Student: The target is a DUF357 domain-containing protein from the DPANN group, possibly just one domain of it. Its sequence is MYSKNNTEIELESQTIKWLKKAKKKLEEHKNKKNQKKFIIKNADCYIKDTYYFLEQNDYIRGFESIIWAWALLEIGE
The starting design, a 92-residue minibinder, is SEEAERRRRERLRELLRLLSPEILERLAKVIGKLMAEIGPDNKKFYKVVLKDYEEQLEDAEDEEDDSPENKAEIKRLKILIKAVENILKKNQ

In silico complex, binder last:
């Protein structure tokens, strides 16, 4: 049977403490990365919408679409 | 087409519901700035965009959805509407 000495008990406690902190920080980084990817994806979609509406001679929707594309690109910098 | 309009409205809805509050605040400010830089002579553009946002707001308010996402959508639509209304008022 294995018994932990005092050093092992302390190391276990500190490892768990910093493991919890690391997992939280990793999730924050993943969320930030996902937000940027979502922003860039949607900017690309609005650019595609701009081409579509230009082809349809819908210049109101075309201009609206390019405004959103530019705003997203500015935010995603 | 009606499919293109549905996709466009769904994209806006996703942006307003899924982006963080900090990013949405920055986005609304940039959108308002960019719309104000469109020439003042195009009142039809602003009227069409305003009506579209107002319809989306009505739909969001008519949903029985107390989620934080729906409340954020409503709040952000009101901000966009106010920005467009201010531009229309200046162009009179």
């Amino acid at each position: 049977m294995y018994s932990k000495n005092n050093t092992e008990i302390e190391l276990e406690s500190q490892t768990i403490k910093w493991l919890k902190k690391a997992k939280k920080k990793l999730e924050e980084h993943k969320n930030k990365k996902n937000q940027k990817k979502f922003i860039i994806k949607n900017a690309d979609c609005y650019i595609k919408d701009t081409y579509y509406f230009l082809e349809q001679n819908d210049y109101i929707r075309g201009f609206e679409s390019i405004i959103w594309a530019w705003a997203l690109l500015e935010i995603g910098e | 087409s009606e499919e293109a309009e549905r996709r466009r409205r769904e994209r806006l809805r996703e942006l307003l519901r899924l982006l963080s509050p900090e990013i949405l605040e920055r986005l609304a400010k940039v959108i308002g700035k960019l719309m104000a830089e469109i020439g003042p002579d195009n009142k039809k553009f602003y009227k069409v965009v305003l009506k579209d946002y107002e319809e989306q707001l009505e739909d969001a308010e008519d949903e029985e959805d107390d989620s934080p996402e729906n409340k954020a959508e409503i709040k952000r639509l009101k901000i966009l509407i106010k920005a467009v209304e201010n531009i229309l008022k200046k162009n009179q």
What is the site like?

Tutor: It is helical. The target presents nonpolar side chains, including Phe38, Phe63, Ile67, Trp68 and Ile75, alongside charged ones such as Asp49, Arg61, Glu64 and Glu74. Every structure here, and every gain or loss in binding, is a computational estimate rather than a measurement.

Student: Is S20Y+V49H in the binder likely to hurt the interaction?

Tutor: Yes, it is predicted to. Loop position 20 has no stable contact with either side chain. In helix 3, Val49 rests against target Glu64, whereas histidine only grazes target Ile60, and the binder shifts. The starting design remains the running best.

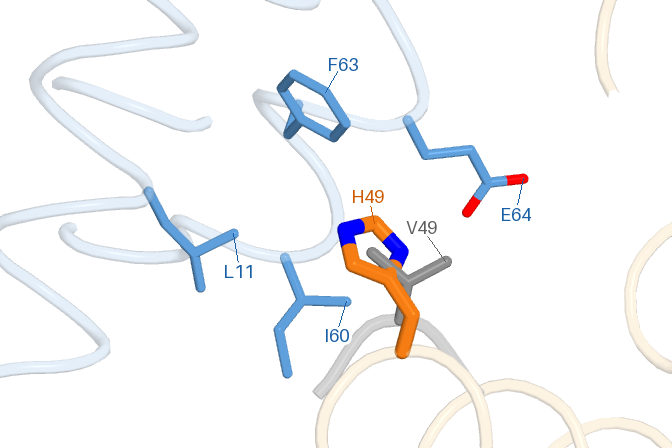
V49H near target Leu11, Ile60, Phe63 and Glu64, with the old side chain gray, the new one orange and target residues blue. Only one of the repeated predictions is pictured each time, with dashes for its possible hydrogen bonds; the text goes by what most predictions agree on, which may be fewer bonds.

Student: Does A4M+V30K outperform the running best?

Tutor: It does, in predicted binding. In helix 1, Met4 keeps alanine's contacts with target Tyr52 and Phe53 and also reaches Asp49. In helix 2, Lys30 preserves valine's packing against target Ala71 and Glu74, and its positive tip adds a salt bridge to that glutamate. Either could explain the gain, and both carry forward.

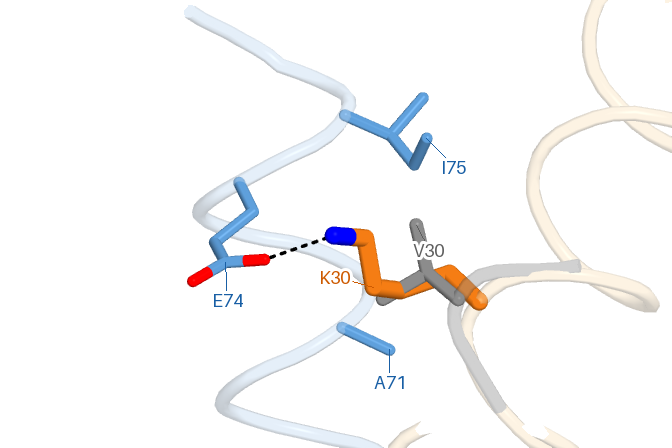
V30K beside target Ala71, Glu74 and Ile75.

Student: Should L12K+F45N+V49I be considered a downgrade?

Tutor: Yes, a predicted downgrade. Binder Leu12 lies against target Trp68, and Phe45 against target Ile60, Phe63 and Glu64. Their polar replacements hold none of these contacts. Ile49 finds target Phe63 in a shifted pose, apparently too little compensation.

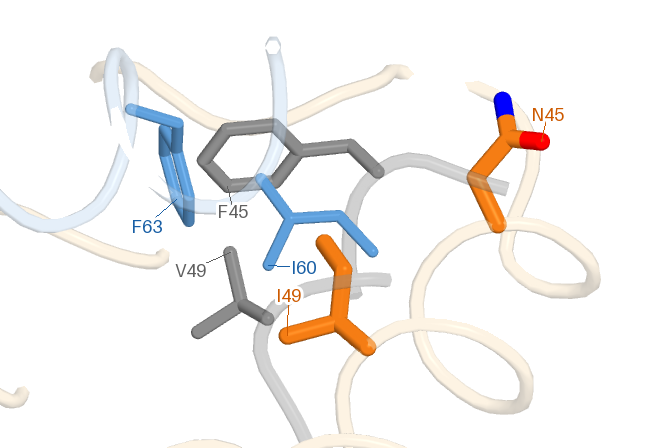
F45N and V49I with target Ile60 and Phe63.

Student: Rate R8N+R11K+I31K as a modification to binding.

Tutor: Very harmful, most likely. The two helix 1 arginines form salt bridges, Arg8 to target Glu64 and Arg11 to Asp49, and neither replacement keeps a lasting contact. Lys31 pairs with target Glu64 but brings a charge beside Ile67 and Trp68, which may be costly. The pose moves too.

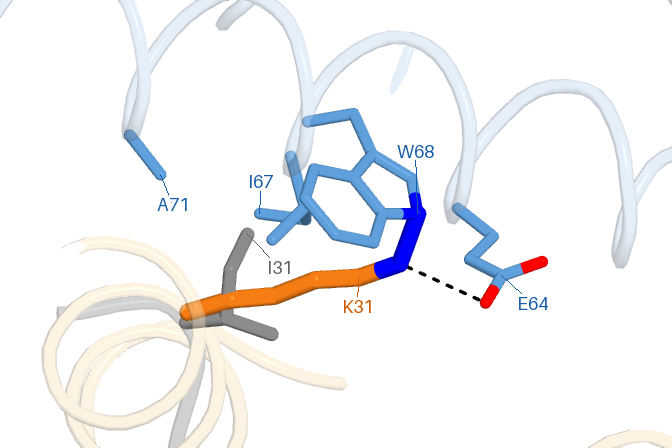
I31K among target Glu64, Ile67, Trp68 and Ala71.

Student: Is I38L+L80A likely to weaken the interaction?

Tutor: Yes, the predicted loss is large. Leu38, in helix 2, adds target Leu11 and Gln14 to isoleucine's contact with Phe63. In helix 4, however, Ala80 no longer reaches target Trp68. Losing leucine's cover on that ring is a plausible cause, though the two effects cannot be separated.

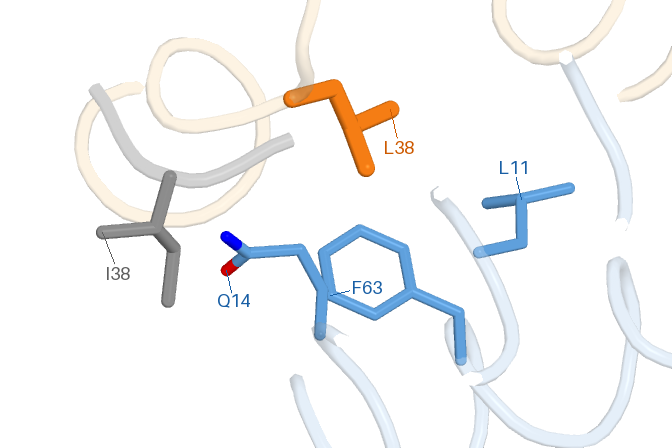
I38L with target Leu11, Gln14 and Phe63.

Student: Is it correct that L12I+D52W beats the running best?

Tutor: No, it is expected to underperform badly. Ile12 only brushes target Trp68, where leucine sits firmly. In helix 3, Trp52 lies against target Ile60, Arg61 and Glu64. It removes aspartate's like-charge encounter with Glu64, but also its salt bridge to Arg61, which may matter more.

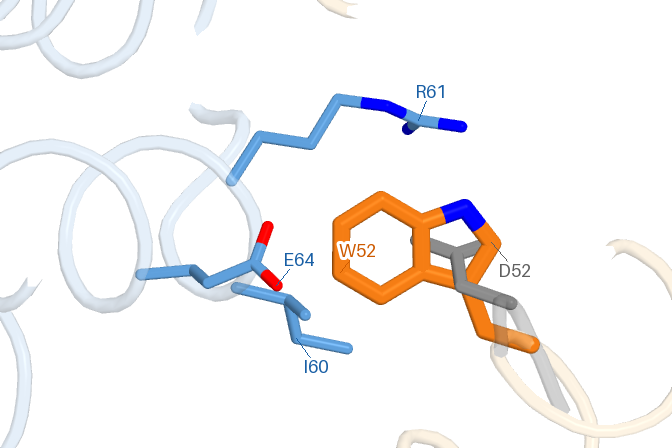
D52W against target Ile60, Arg61 and Glu64.

Student: Is E14V+I38V a step down?

Tutor: Yes, in the predictions. Binder Glu14 hardly meets target Phe38, so valine has little to lose there. Val38 retains target Phe63 and adds Trp18. Elsewhere, binder Leu18 loses a backbone hydrogen bond to target Gln35, but the contacts give no clear explanation.

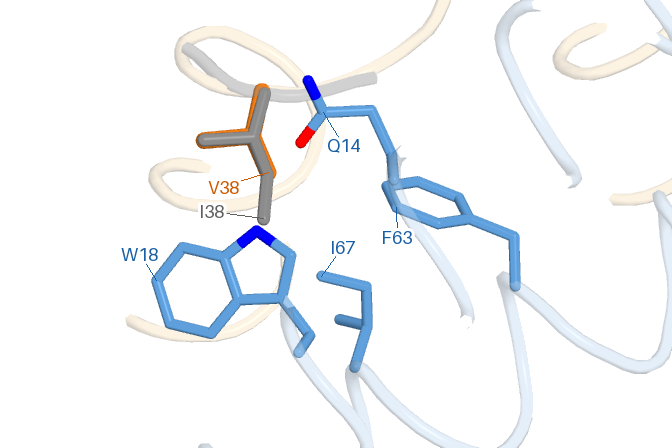
I38V near target Gln14, Trp18, Phe63 and Ile67.

Student: How would you rate L15F+I38Y?

Tutor: Most likely very harmful. No reliable pose emerges, so the new contacts are unknown. In the running best, Leu15 of helix 1 nestles among target Phe38, Asn42, Tyr46 and Leu72. A rigid ring may not fit there, though Tyr38 could equally be responsible.

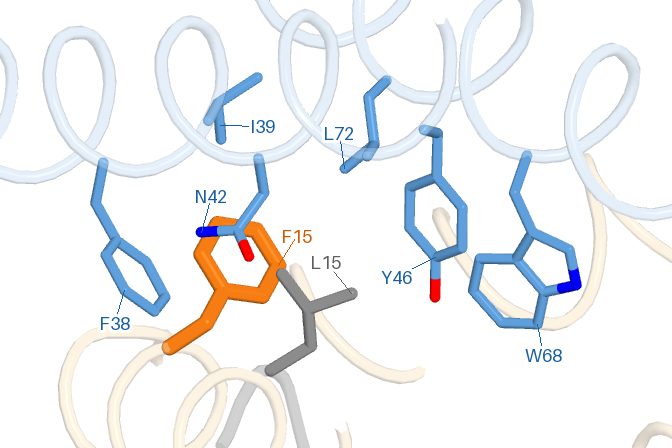
L15F laid onto the earlier pose, with target Phe38, Ile39, Asn42, Tyr46, Trp68 and Leu72.

Student: Would I38Y+L80W hurt the interaction?

Tutor: Yes, severely, as modelled. Tyr38 trades target Phe63 for Trp18. Trp80 keeps target Trp68, adds Ile67 and hydrogen-bonds to Glu64, but the binder moves and loses its backbone hydrogen bonds to target Gln35. The extra bulk may force a poorer overall fit.

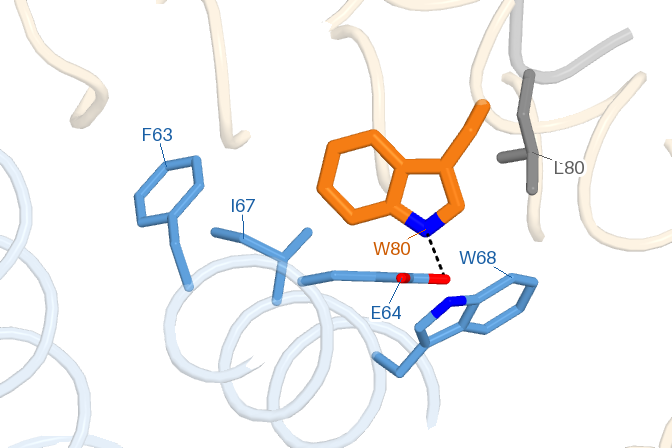
L80W with target Phe63, Glu64, Ile67 and Trp68.

Student: Does L12F+L19I do better than the running best?

Tutor: No, it is computed to do worse. Phe12 still meets target Trp68. In the loop after helix 1, Leu19 covers target Phe38 and Ile39, while isoleucine holds neither. Branching closer to the backbone may spoil that reach.

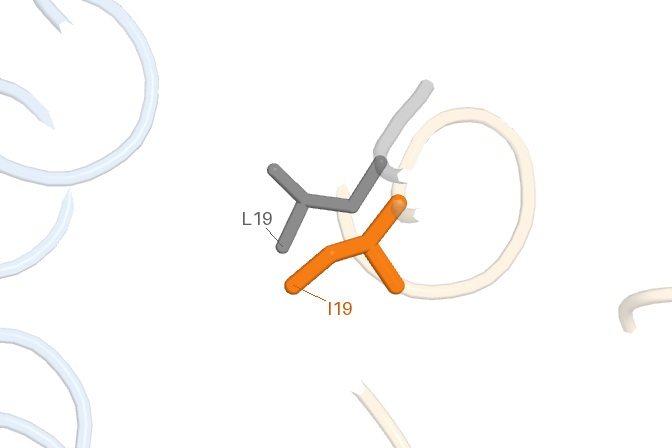
L19I, with no target residue close enough to be drawn.

Student: Does E5D+L18F+L19G count as a downgrade?

Tutor: Yes, it is expected to be one. Asp5 gives up a marginal contact with target Arg61. Phe18 extends from target Phe38 to Ile39 and Leu72, but loses the backbone hydrogen bond to Gln35. Gly19 has no side chain to replace leucine's packing, and the pose shifts.

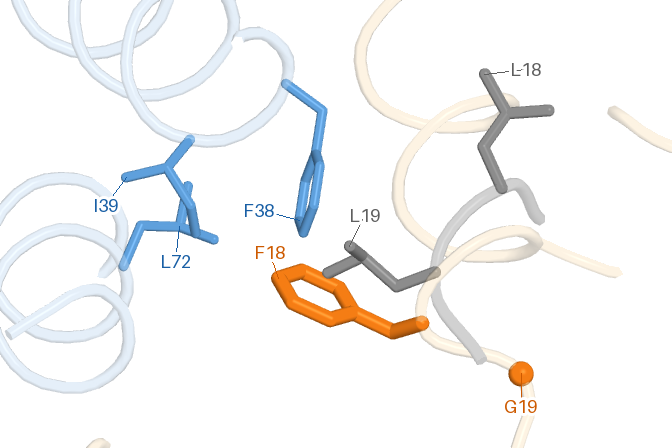
L18F and L19G with target Phe38, Ile39 and Leu72.

Student: Rate I31V+G39F+F45V for binding.

Tutor: Strongly beneficial, most likely. Loop residue Gly39 scarcely reaches target Phe63, whereas phenylalanine settles against Glu10, Leu11, Gln14 and Phe63. Val45 gives up the old ring's packing, and Val31 keeps target Ile67 and Trp68 but releases Ala71. The binder repositions, bringing Leu12 onto target Cys45 and Tyr46 and taking Met4 off its partners. The new ring may fill a poorly covered patch while the valines make room, but no candidate isolates it. All three join the running best.

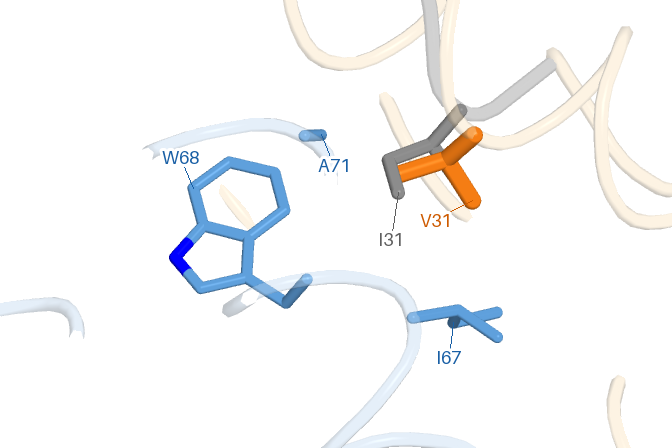
I31V beside target Ile67, Trp68 and Ala71.

Student: Is L12M+D52S+Q56E likely to harm the interaction?

Tutor: Yes, it probably does. Met12 keeps leucine's partners and adds target Asp49 and Asn42. In helix 3, Ser52 hydrogen-bonds to target Glu64 but loses aspartate's packing and salt bridge to Arg61. Glu56 takes over that bridge, yet swaps glutamine's hydrogen bond to target Glu64 for a like-charge approach. Relocating the acid seems a poor trade.

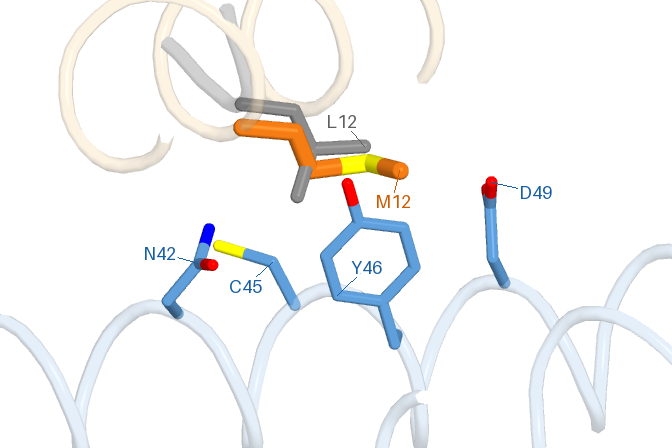
L12M with target Asn42, Cys45, Tyr46 and Asp49.

Student: Does L18Y+L19M+L80Q outperform the running best?

Tutor: No, its predicted binding is far weaker. Tyr18 and Met19 still meet target Phe38, and Gln80 still meets target Trp68, so the contacts do not explain it. Leucine may simply suit those rings better in shape and hydrophobicity.

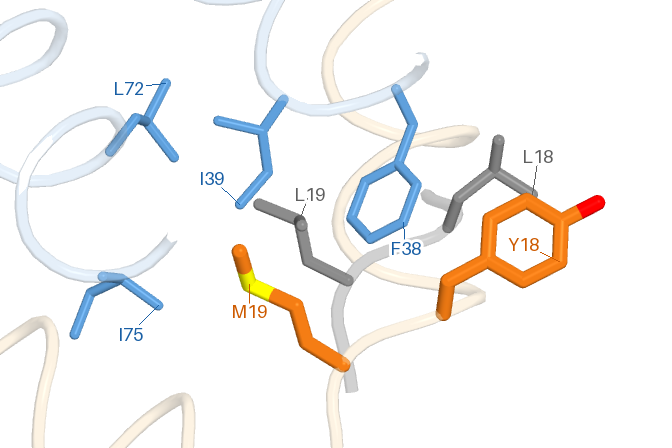
L18Y and L19M near target Phe38, Ile39, Leu72 and Ile75.

Student: Would I38G+Q56I be a downgrade?

Tutor: Yes, a large one by prediction. Binder Ile38 now fits against target Gln14, Trp18 and Phe63, and glycine all but vacates that spot. Ile56 loses glutamine's packing on target Arg61 and cannot make its hydrogen bond to Glu64. The pose also moves.

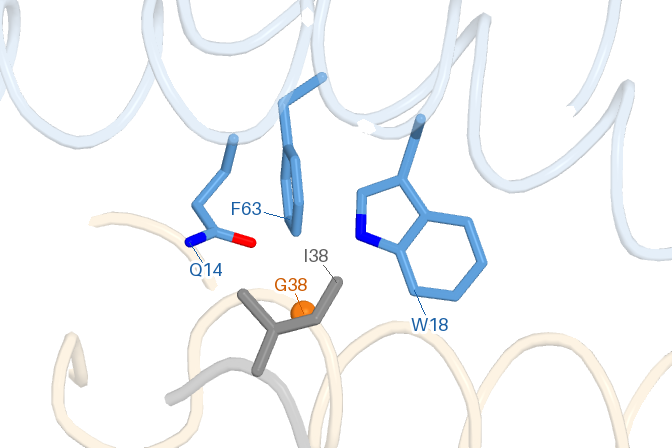
I38G with target Gln14, Trp18 and Phe63.

Student: What is your rating of L19F+R26A?

Tutor: Very harmful, in all likelihood. Phe19 keeps target Phe38 and adds Leu72. In helix 2, Arg26 lies against target Ile75, which alanine hardly reaches. Arginine's long carbon chain may be useful packing, or the new ring may fit poorly.

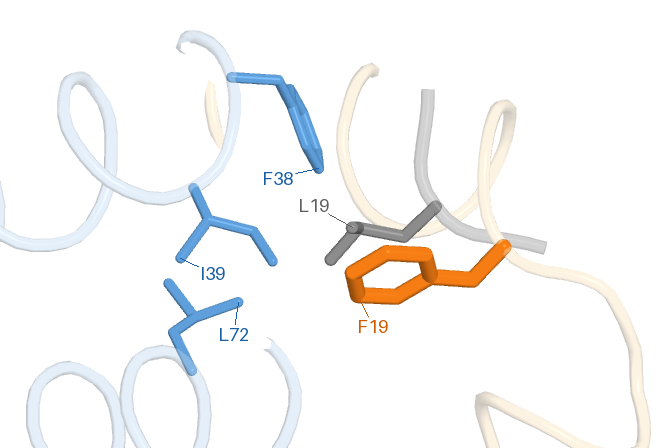
L19F near target Phe38, Ile39 and Leu72.

Student: Is L19D+M35Q likely to hurt binding?

Tutor: Yes, the expected damage is large. Asp19 loses target Phe38. In helix 2, Met35 spans target Phe63 and Ile67, while glutamine keeps only Phe63. Both put polar groups where the target offers nonpolar surface, which probably explains the loss.

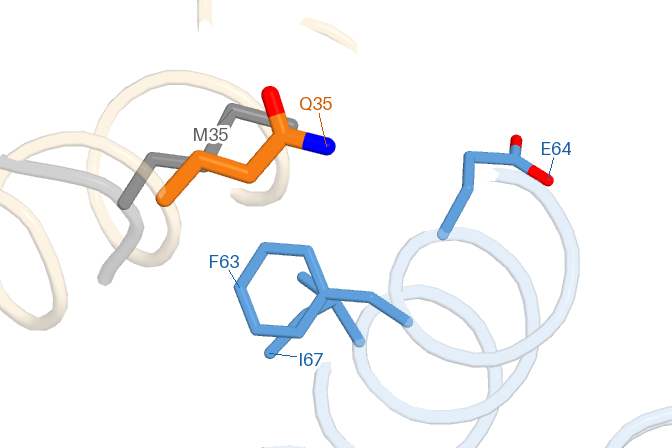
M35Q with target Phe63, Glu64 and Ile67.

Student: Is it correct that L12M+I38T+V49F improves on the running best?

Tutor: No, it is predicted to fall short. Met12 leaves target Cys45 and Tyr46 for Trp68. Thr38 keeps target Gln14 and Phe63, but hydrogen-bonds to Trp18 instead of packing against it. Phe49 gains target Leu11, Ile60 and Phe63, while binder Leu19 loses target Phe38. The new contacts apparently do not repay those lost.

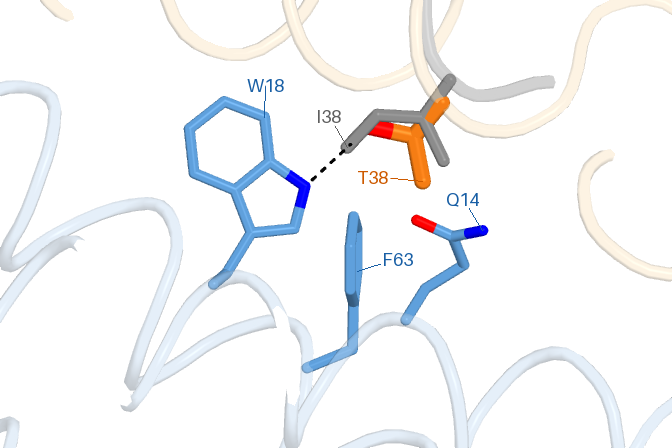
I38T beside target Gln14, Trp18 and Phe63.

Student: Should E14N+K75V be considered a downgrade?

Tutor: Yes, a computed downgrade. Neither position, in helices 1 and 4, holds the target before or after. Still, the pose shifts and binder Leu12 loses target Cys45. Any effect is presumably indirect, perhaps through the binder's own helices.

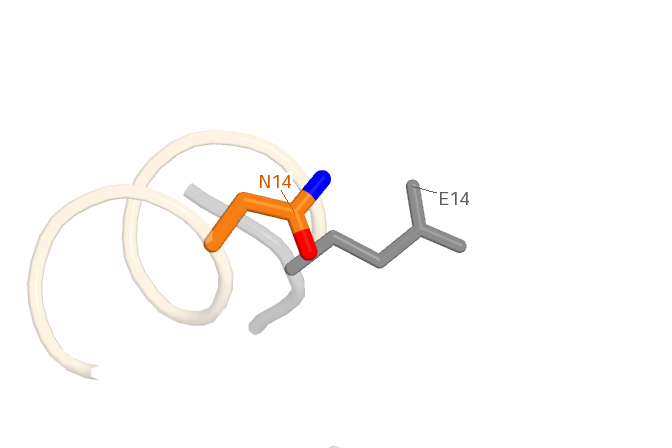
E14N, with no target residue near enough to be drawn.

Student: Which design is best overall?

Tutor: The one carrying A4M+V30K+I31V+G39F+F45V. It is predicted to bind far better than the start, with a confidently modelled interface. Its sequence is SEEMERRRRERLRELLRLLSPEILERLAKKVGKLMAEIFPDNKKVYKVVLKDYEEQLEDAEDEEDDSPENKAEIKRLKILIKAVENILKKNQ

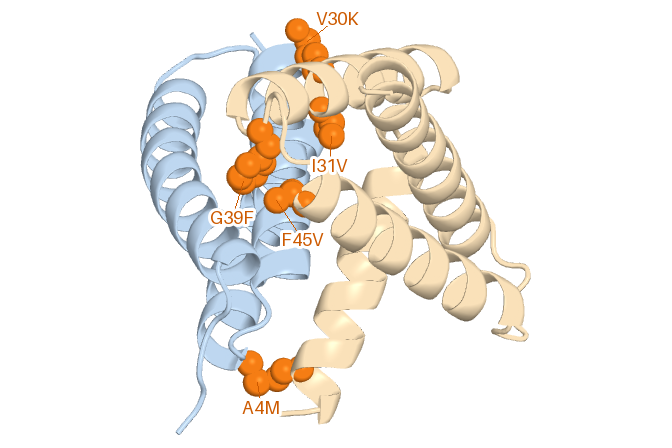
The whole final complex, with the target pale blue, the binder pale orange and side chains that differ from the start as orange spheres.

Student: What does this target want from a binder?

Tutor: The predictions favor a broad, closely fitted nonpolar face. Binder Leu27, Val31, Leu34, Met35 and Ile38 run across target Trp68, Ile67, Phe63 and Trp18. They also favor an aromatic ring at binder position 39, against target Leu11 and Phe63, in company with valines at 31 and 45. Leucines suit the flanks: 12 and 15 along the target's Lys41 to Tyr46 stretch, 18 and 19 on target Phe38, and 80 on target Trp68.

Around that face, they favor long side chains and matched polar partners: binder Arg26 on target Ile75, Lys30 with target Glu74, Asp52 with target Arg61, and Gln56 with target Glu64.

They disfavor polar replacements within the nonpolar face, trimming away side chains that pack, and adding bulk merely to collect contacts. Every candidate that replaces binder Leu12, Leu19, Ile38 or Leu80 is predicted to bind worse. Since substitutions always come in groups, these are trends rather than verdicts on single residues.